Biochemist: The site on the TipAS antibiotic-recognition domain mixes greasy helical surface with charged side chains. How does a minibinder cover the one without burying the other unpaired?

Structural biologist: We can examine that with a helical binder of 68 residues. Every structure and binding change here is a computed prediction, not an observation.

Biochemist: The target is: MVRPEAGTAALEHEIMAERASSLNAAEARVKKAVAGLASGADRQHWLEEARQAVWAYFVQRELIGFRRHHEVIQDLNIPSEVLAGLGASPAKGK

The starting binder is: NREILLRLIIKRRRLMEEQFEKLVRRIIRFIRRNAPDDEELRREIERKIEEIREEAEENFLRFLRRLQ

Here is the predicted structure of the unmutated complex.
């Protein structure tokens, strides 16, 4: 007979899967924006998008317990120009 | 600058709430697919959802303390 602990384990697995799915989506947004910025076209659009995507990604990482972002900055080749502008959203400055 | 800080606090709160809602919807979908008539599991899930809510609030308060 399955005990409540076994049902709890399945629930924990679903929670972990949702968190991974959300992080993967946020990471994909960062990858697209960084690639857009590297293309050299529509620079202001991609710079703003990259800053917003990276900010949201870091917040989502922090919500699930990550405290440092150095490894993902290196792995995703996030430019220092993007990092320098985190928190300074032009759309929110109004 | 106080206005920029308030906007960051609000944006972070909204993102936290969005992620919590996504999680709850996934949990409900999981119940409907796998154990729709298991009342004991439903009660356990309600307790777990409340635990996750409390953890999210603690995370937010920790963020606020870092701003000081």
């Amino acid at each position: 007979m399955v005990r409540p602990e076994a049902g709890t384990a399945a629930l924990e697995h679903e929670i972990m899967a949702e968190r991974a799915s959300s992080l993967n989506a946020a990471e994909a947004r960062v990858k697209k924006a960084v690639a857009g910025l590297a293309s050299g076209a529509d620079r202001q659009h991609w710079l703003e998008e990259a800053r917003q995507a990276v900010w949201a990604y870091f917040v989502q990482r922090e919500l699930i317990g990550f405290r440092r972002h150095h490894e993902v900055i290196q792995d995703l080749n996030i430019p220092s120009e993007v990092l320098a502008g985190l928190g300074a959203s032009p759309a929110k400055g109004k | 600058n106080r206005e920029i800080l308030l906007r960051l606090i609000i944006k972070r709160r909204r993102l936290m709430e969005e992620q919590f809602e996504k999680l709850v919807r996934r949990i409900i979908r999981f119940i409907r697919r796998n154990a729709p008539d298991d009342e004991e599991l439903r009660r356990e899930i309600e307790r777990k959802i409340e635990e996750i809510r409390e953890e999210a609030e603690e995370n937010f308060l920790r963020f606020l303390r870092r701003l000081q």

Each step mutates the best design so far. What about phenylalanine in place of Ile52, which rests against target Ile15 from the binder's second helix?

Structural biologist: The design ranks far worse, and no reliable pose emerges. The ring may be too bulky there.

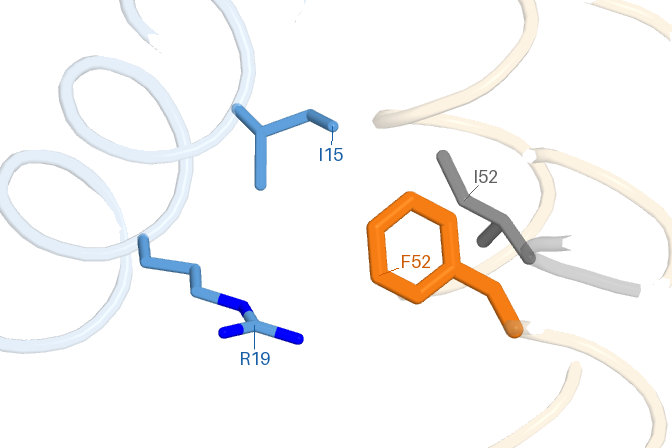
Phenylalanine in place of Ile52 near target Ile15 and Arg19, with the old side chain gray, the new one orange and target residues blue. Dashes in these pictures mark polar contacts in a single prediction; the text counts only contacts that most of the models share.

Biochemist: On the first helix, Arg26 forms salt bridges with target Glu14 and Glu18 and touches Ala17. Tyrosine in its place?

Structural biologist: The predicted effect is strongly negative, with no dependable placement of the binder. Those glutamates probably miss their positive partner.

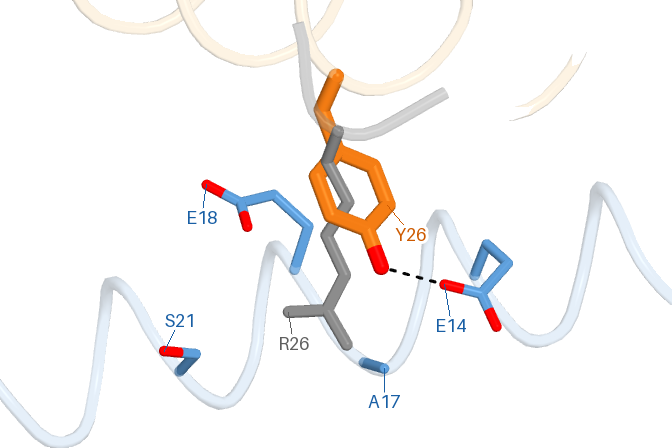
Tyrosine in place of Arg26, with target Glu14, Ala17 and Glu18.

Biochemist: And histidine in place of the same bridging Arg26?

Structural biologist: That also ranks far worse and leaves the pose uncertain. Short and mostly neutral, histidine seems unable to span the glutamates.

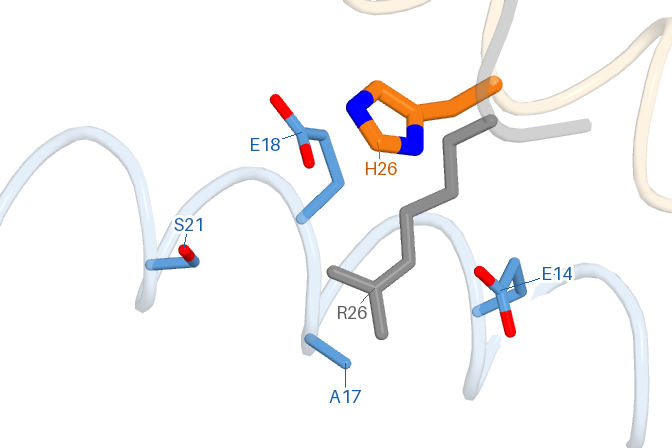
Histidine in place of Arg26, beside target Glu14, Ala17 and Glu18.

Biochemist: What of phenylalanine in place of Ile45, which contacts target Leu11?

Structural biologist: It is predicted to stabilize the complex greatly and is carried forward. Phe45 still meets Leu11, while binder Lys48 leaves that leucine and binder Ile27 gains target Glu14. The broader ring plausibly covers Leu11 better.

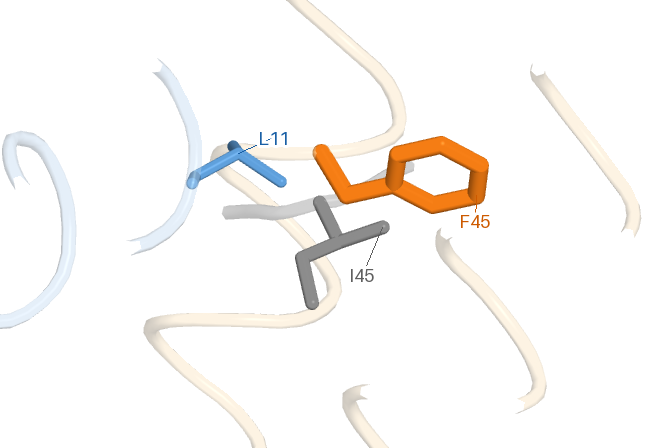
Phenylalanine in place of Ile45, with target Leu11.

Biochemist: Now lysine in place of Arg26, arginine in place of Lys48 and phenylalanine in place of Arg66. The old residues pair with target Glu14 and Glu18, Glu12, and Glu62, respectively.

Structural biologist: Together they rank far worse. The pose shifts, Lys26 touches Glu18 without a salt bridge, and Phe66 finds no steady partner. Arg48 keeps Glu12 but approaches the like charge of target Arg19. Poorer charge pairing is a likely cause, though no single mutation is isolated.

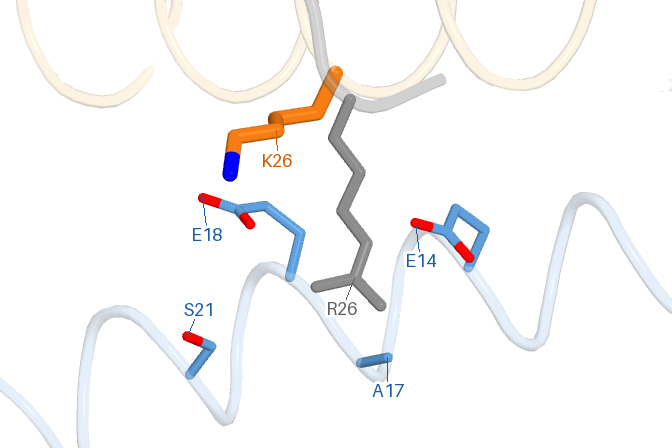
Lysine in place of Arg26, with target Glu14, Ala17 and Glu18.

Biochemist: Take lysine in place of Phe45, arginine in place of Lys48 and lysine in place of Arg62. Phe45 covers target Leu11, Lys48 meets target Glu12 and Ile15, and Arg62 lies against target Arg67.

Structural biologist: The set is predicted to destabilize the complex severely, and no trustworthy pose results. A charge against Leu11 is one suspect among the changes.

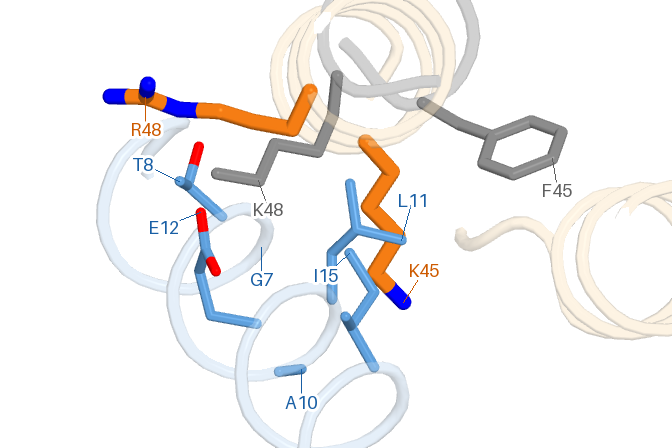
Arginine in place of Lys48 and lysine in place of Phe45, laid onto the earlier pose near target Leu11, Glu12 and Ile15.

Biochemist: Arg12 touches target Val59 and pairs with Glu62. How does tryptophan fare in its place?

Structural biologist: It ranks far worse, with the binder's position unresolved. Tryptophan cannot make the salt bridge, and its double ring may not fit.

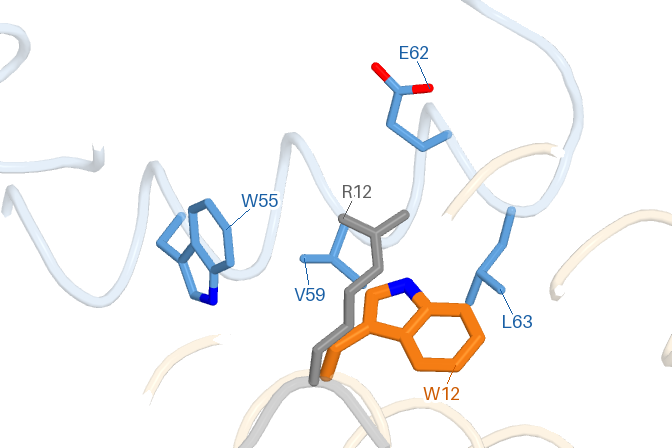
Tryptophan in place of Arg12, with target Trp55, Val59, Glu62 and Leu63.

Biochemist: Back at target Leu11, what about histidine in place of Phe45?

Structural biologist: The predicted effect is large and negative. The binder adopts a different pose, where His45 hydrogen-bonds to the backbone of target Leu86 and touches Gly87. Leu11 apparently favors a nonpolar partner over a polar ring.

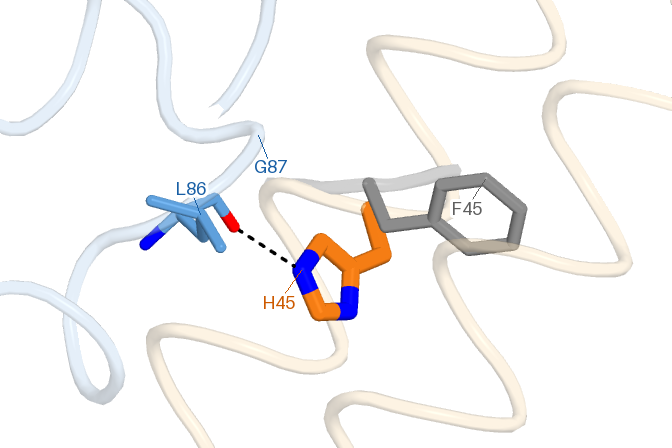
Histidine in place of Phe45 near target Leu86 and Gly87, with the old binder laid onto the new pose.

Biochemist: Consider tyrosine in place of Arg12, leucine in place of Gln19 and isoleucine in place of Leu23. Arg12 meets target Val59 and Glu62, Gln19 hydrogen-bonds to target Ser22 and Gln60, and Leu23 touches target Ile15 and Glu18.

Structural biologist: This ranks better and becomes the best design so far. Tyr12 lies across target Trp55, Val59 and Leu63, Leu19 meets Leu63, and Ile23 keeps its predecessor's partners. Nonpolar packing may outweigh the lost polar bonds, but the credit belongs to the set. Since this salt bridge proves dispensable here, tryptophan's trouble may have been shape.

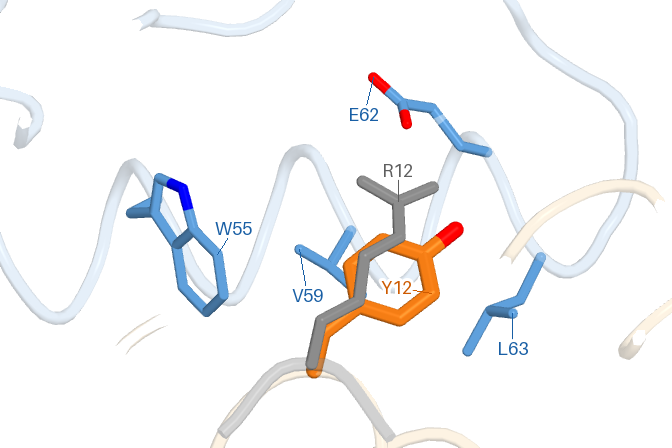
Tyrosine in place of Arg12, with target Trp55, Val59, Glu62 and Leu63.

Biochemist: Asparagine in place of Asp38, a loop residue with no steady target contact?

Structural biologist: The ranking is essentially unchanged, so Asp38 stays. Asn38 has no lasting partner either, which probably explains the indifference.

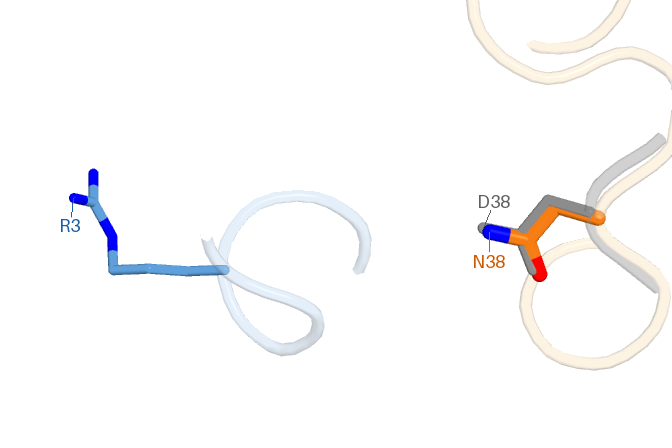
Asparagine in place of Asp38, with target Arg3.

Biochemist: Phe30 lies on target Ala10 and Glu14. What does tyrosine do in its place?

Structural biologist: The predicted effect is neutral, and Phe30 remains. Tyrosine keeps the same partners, so its hydroxyl seems to add little.

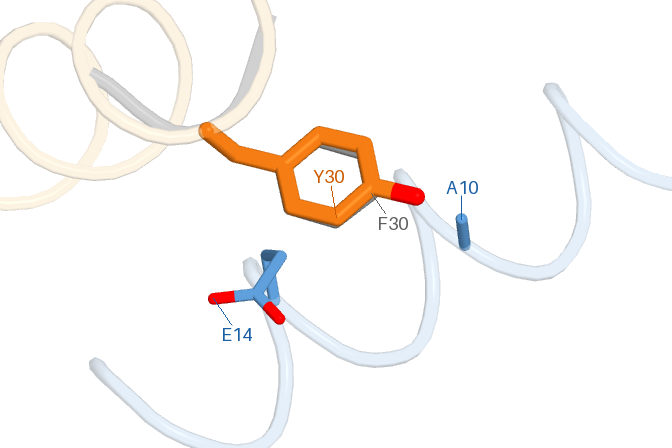
Tyrosine in place of Phe30, against target Ala10 and Glu14.

Biochemist: Next, lysine in place of Arg26, leucine in place of Ile27 and leucine in place of Glu55. Arg26 holds its target glutamates, Ile27 touches target Leu11, Glu14 and Ile15, and Glu55 pairs with target Arg19.

Structural biologist: The design ranks far worse and has no credible pose. Disturbing charge pairs and neighboring packing together may be too much, though the contributions cannot be separated.

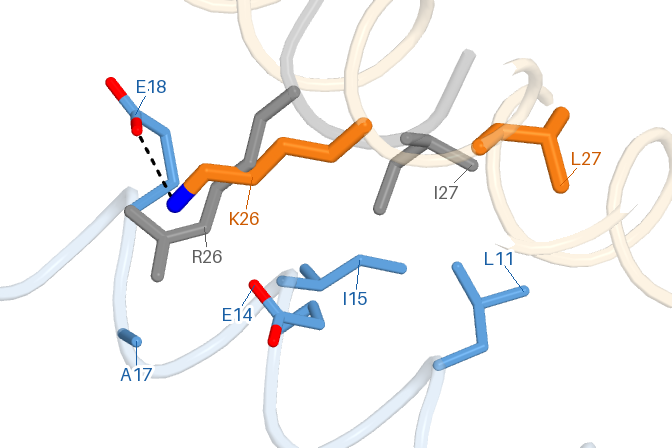
Lysine in place of Arg26 and leucine in place of Ile27, with target Leu11, Glu14, Ile15 and Glu18.

Biochemist: How about lysine in place of Leu15, phenylalanine in place of Leu19 and glutamine in place of Arg66? Leu15 sits on target Ala56 and Val59, Leu19 on Leu63, and Arg66 pairs with Glu62.

Structural biologist: They are predicted to destabilize the complex greatly. Phe19 reaches widely, from target Glu18 to Ile64, but Lys15 trades Ala56 for Gln60, and Gln66 loses the salt bridge. Broader contact apparently cannot offset a charge beside Val59 and an abandoned glutamate.

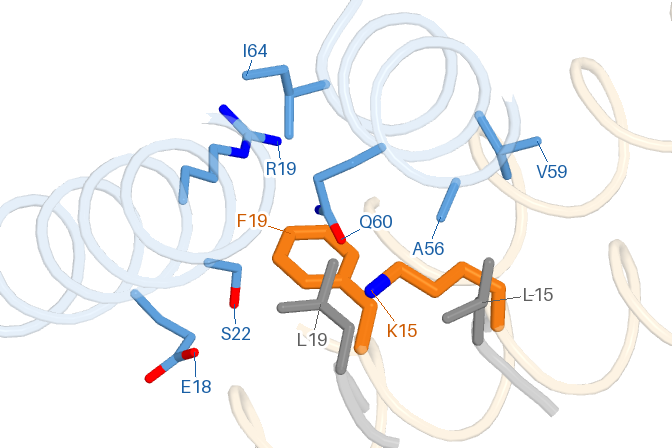
Phenylalanine in place of Leu19 and lysine in place of Leu15, near target Ser22, Ala56, Val59, Gln60 and Ile64.

Biochemist: Then glutamate in place of Leu15, serine in place of Phe30 and methionine in place of Glu55? The originals meet target Ala56 and Val59, Ala10 and Glu14, and Arg19, respectively.

Structural biologist: The predicted effect is heavily negative, with no convincing pose. Losing nonpolar cover on both patches could account for it, as could the missing charge pair.

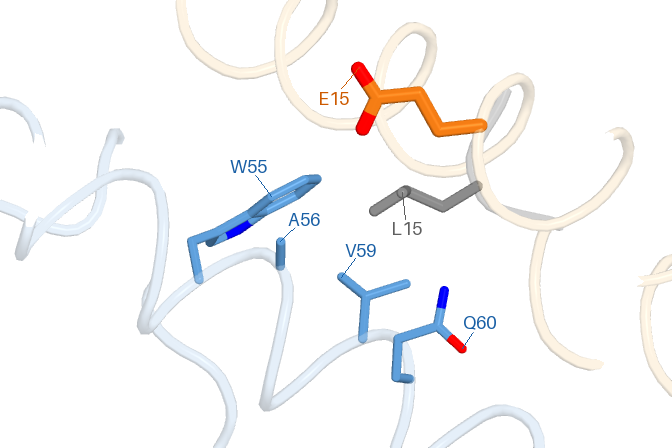
Glutamate in place of Leu15, laid onto the earlier pose near target Trp55, Ala56, Val59 and Gln60.

Biochemist: Lys22 leans on target Glu18. Methionine in its place?

Structural biologist: It ranks far worse. Met22 still touches Glu18, while binder Leu19 moves from target Leu63 to Gln60. Positive charge near Glu18 may help even without a salt bridge, but the contacts do not explain so large a drop.

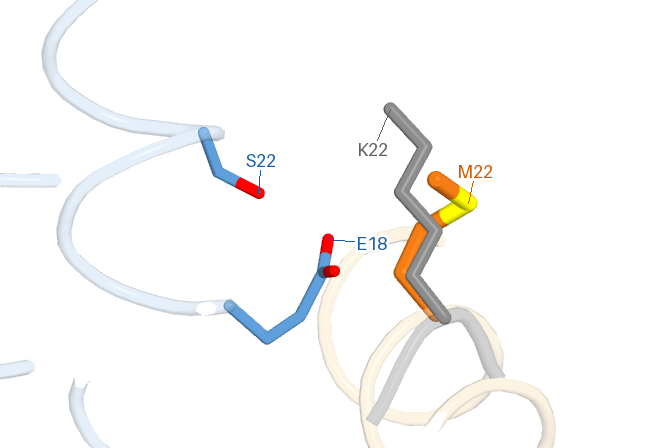
Methionine in place of Lys22, with target Glu18 and Ser22.

Biochemist: What about arginine in place of Lys11, valine in place of Met16 and valine in place of Ile27? Lys11 touches target Trp55, Met16 touches Leu63, and Ile27 spans Leu11, Glu14 and Ile15.

Structural biologist: A large destabilization is predicted. Arg11 and Val16 keep their partners, but Val27 retains only Leu11, and binder Leu19 loses Leu63. The shorter side chains may leave gaps.

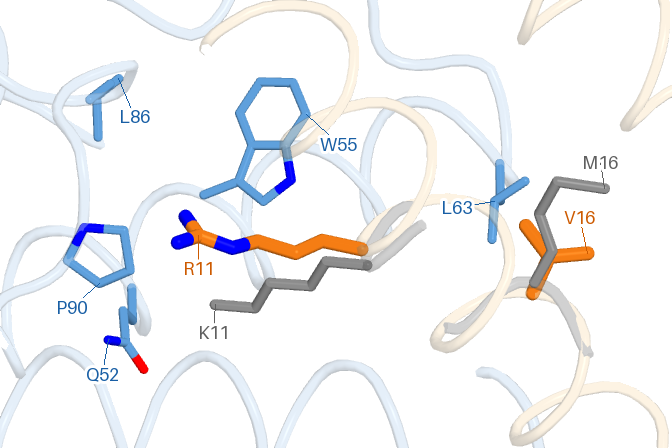
Arginine in place of Lys11 and valine in place of Met16, near target Trp55 and Leu63.

Biochemist: Suppose tyrosine in place of Lys11, arginine in place of Glu40 and methionine in place of Arg62. Lys11 rests on target Trp55, Glu40 has no steady partner, and Arg62 sits near target Arg67.

Structural biologist: The combination ranks far worse. Tyr11 touches target Trp55 and Ala91, Arg40 grazes target Arg3, and Met62 contacts Arg67 without the charge repulsion. These contacts offer no clear explanation.

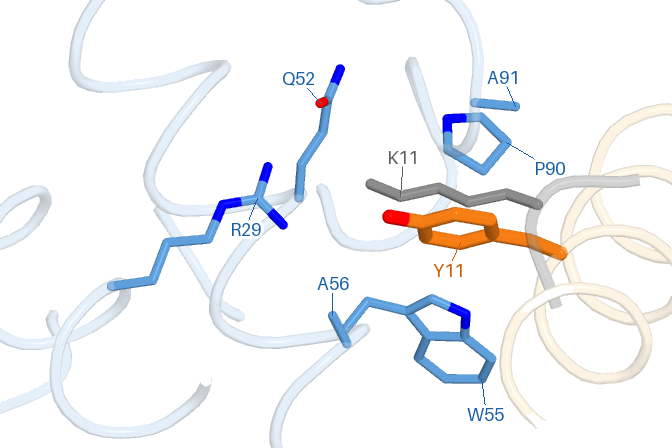
Tyrosine in place of Lys11, with target Gln52, Trp55, Pro90 and Ala91.

Biochemist: And glutamate in place of Ile4, which makes no steady target contact?

Structural biologist: It ranks about the same and is not kept. Glu4 only brushes target Gly87, Ala88, Ser89 and Lys94, probably too lightly to matter.

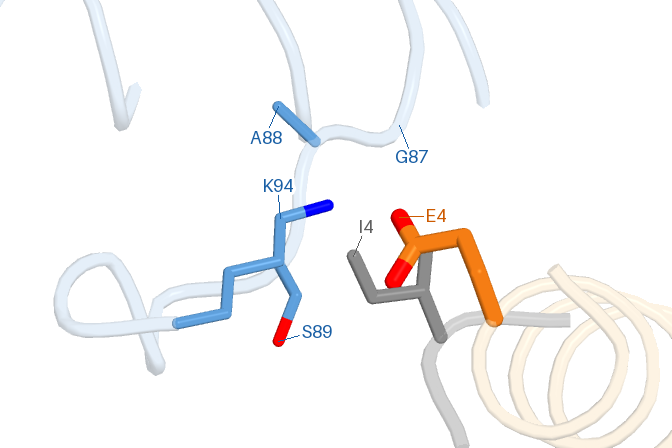
Glutamate in place of Ile4, near target Gly87, Ala88, Ser89 and Lys94.

Biochemist: Which design is best overall?

Structural biologist: The one carrying Tyr12, Leu19, Ile23 and Phe45. It ranks far better than the start, with a confidently predicted interface: NREILLRLIIKYRRLMEELFEKIVRRIIRFIRRNAPDDEELRREFERKIEEIREEAEENFLRFLRRLQ

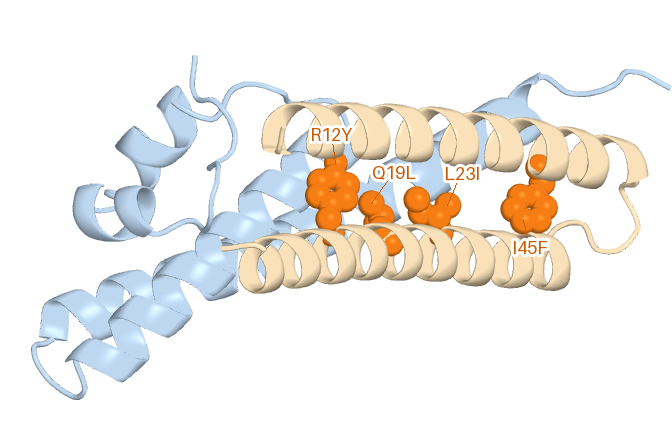
The final complex, with the target pale blue, the binder pale orange and side chains that differ from the start as orange spheres.

Biochemist: So what does this target want from a binder?

Structural biologist: The predictions favor nonpolar cover for two patches. Target Leu11 and Ile15 take binder Ile23, Ile27, Phe45 and Ile52, with Phe45 the clearest single gain. Target Trp55, Ala56, Val59 and Leu63 take binder Tyr12, Leu15, Met16 and Leu19, though support there comes from grouped mutations. At binder position 30, phenylalanine and tyrosine serve equally.

Around those patches, they favor complementary charges: above all binder Arg26 against target Glu14 and Glu18, with binder Lys22 nearby. Binder Lys48, Glu55 and Arg66 pair with target Glu12, Arg19 and Glu62, though none is changed alone.

They argue against replacing the binder's Arg26, neutralizing Lys22, putting polar side chains at 45, or adding phenylalanine at 52 or tryptophan at 12. Less certainly, they disfavor a charge at 15 and shorter side chains at 16 and 27.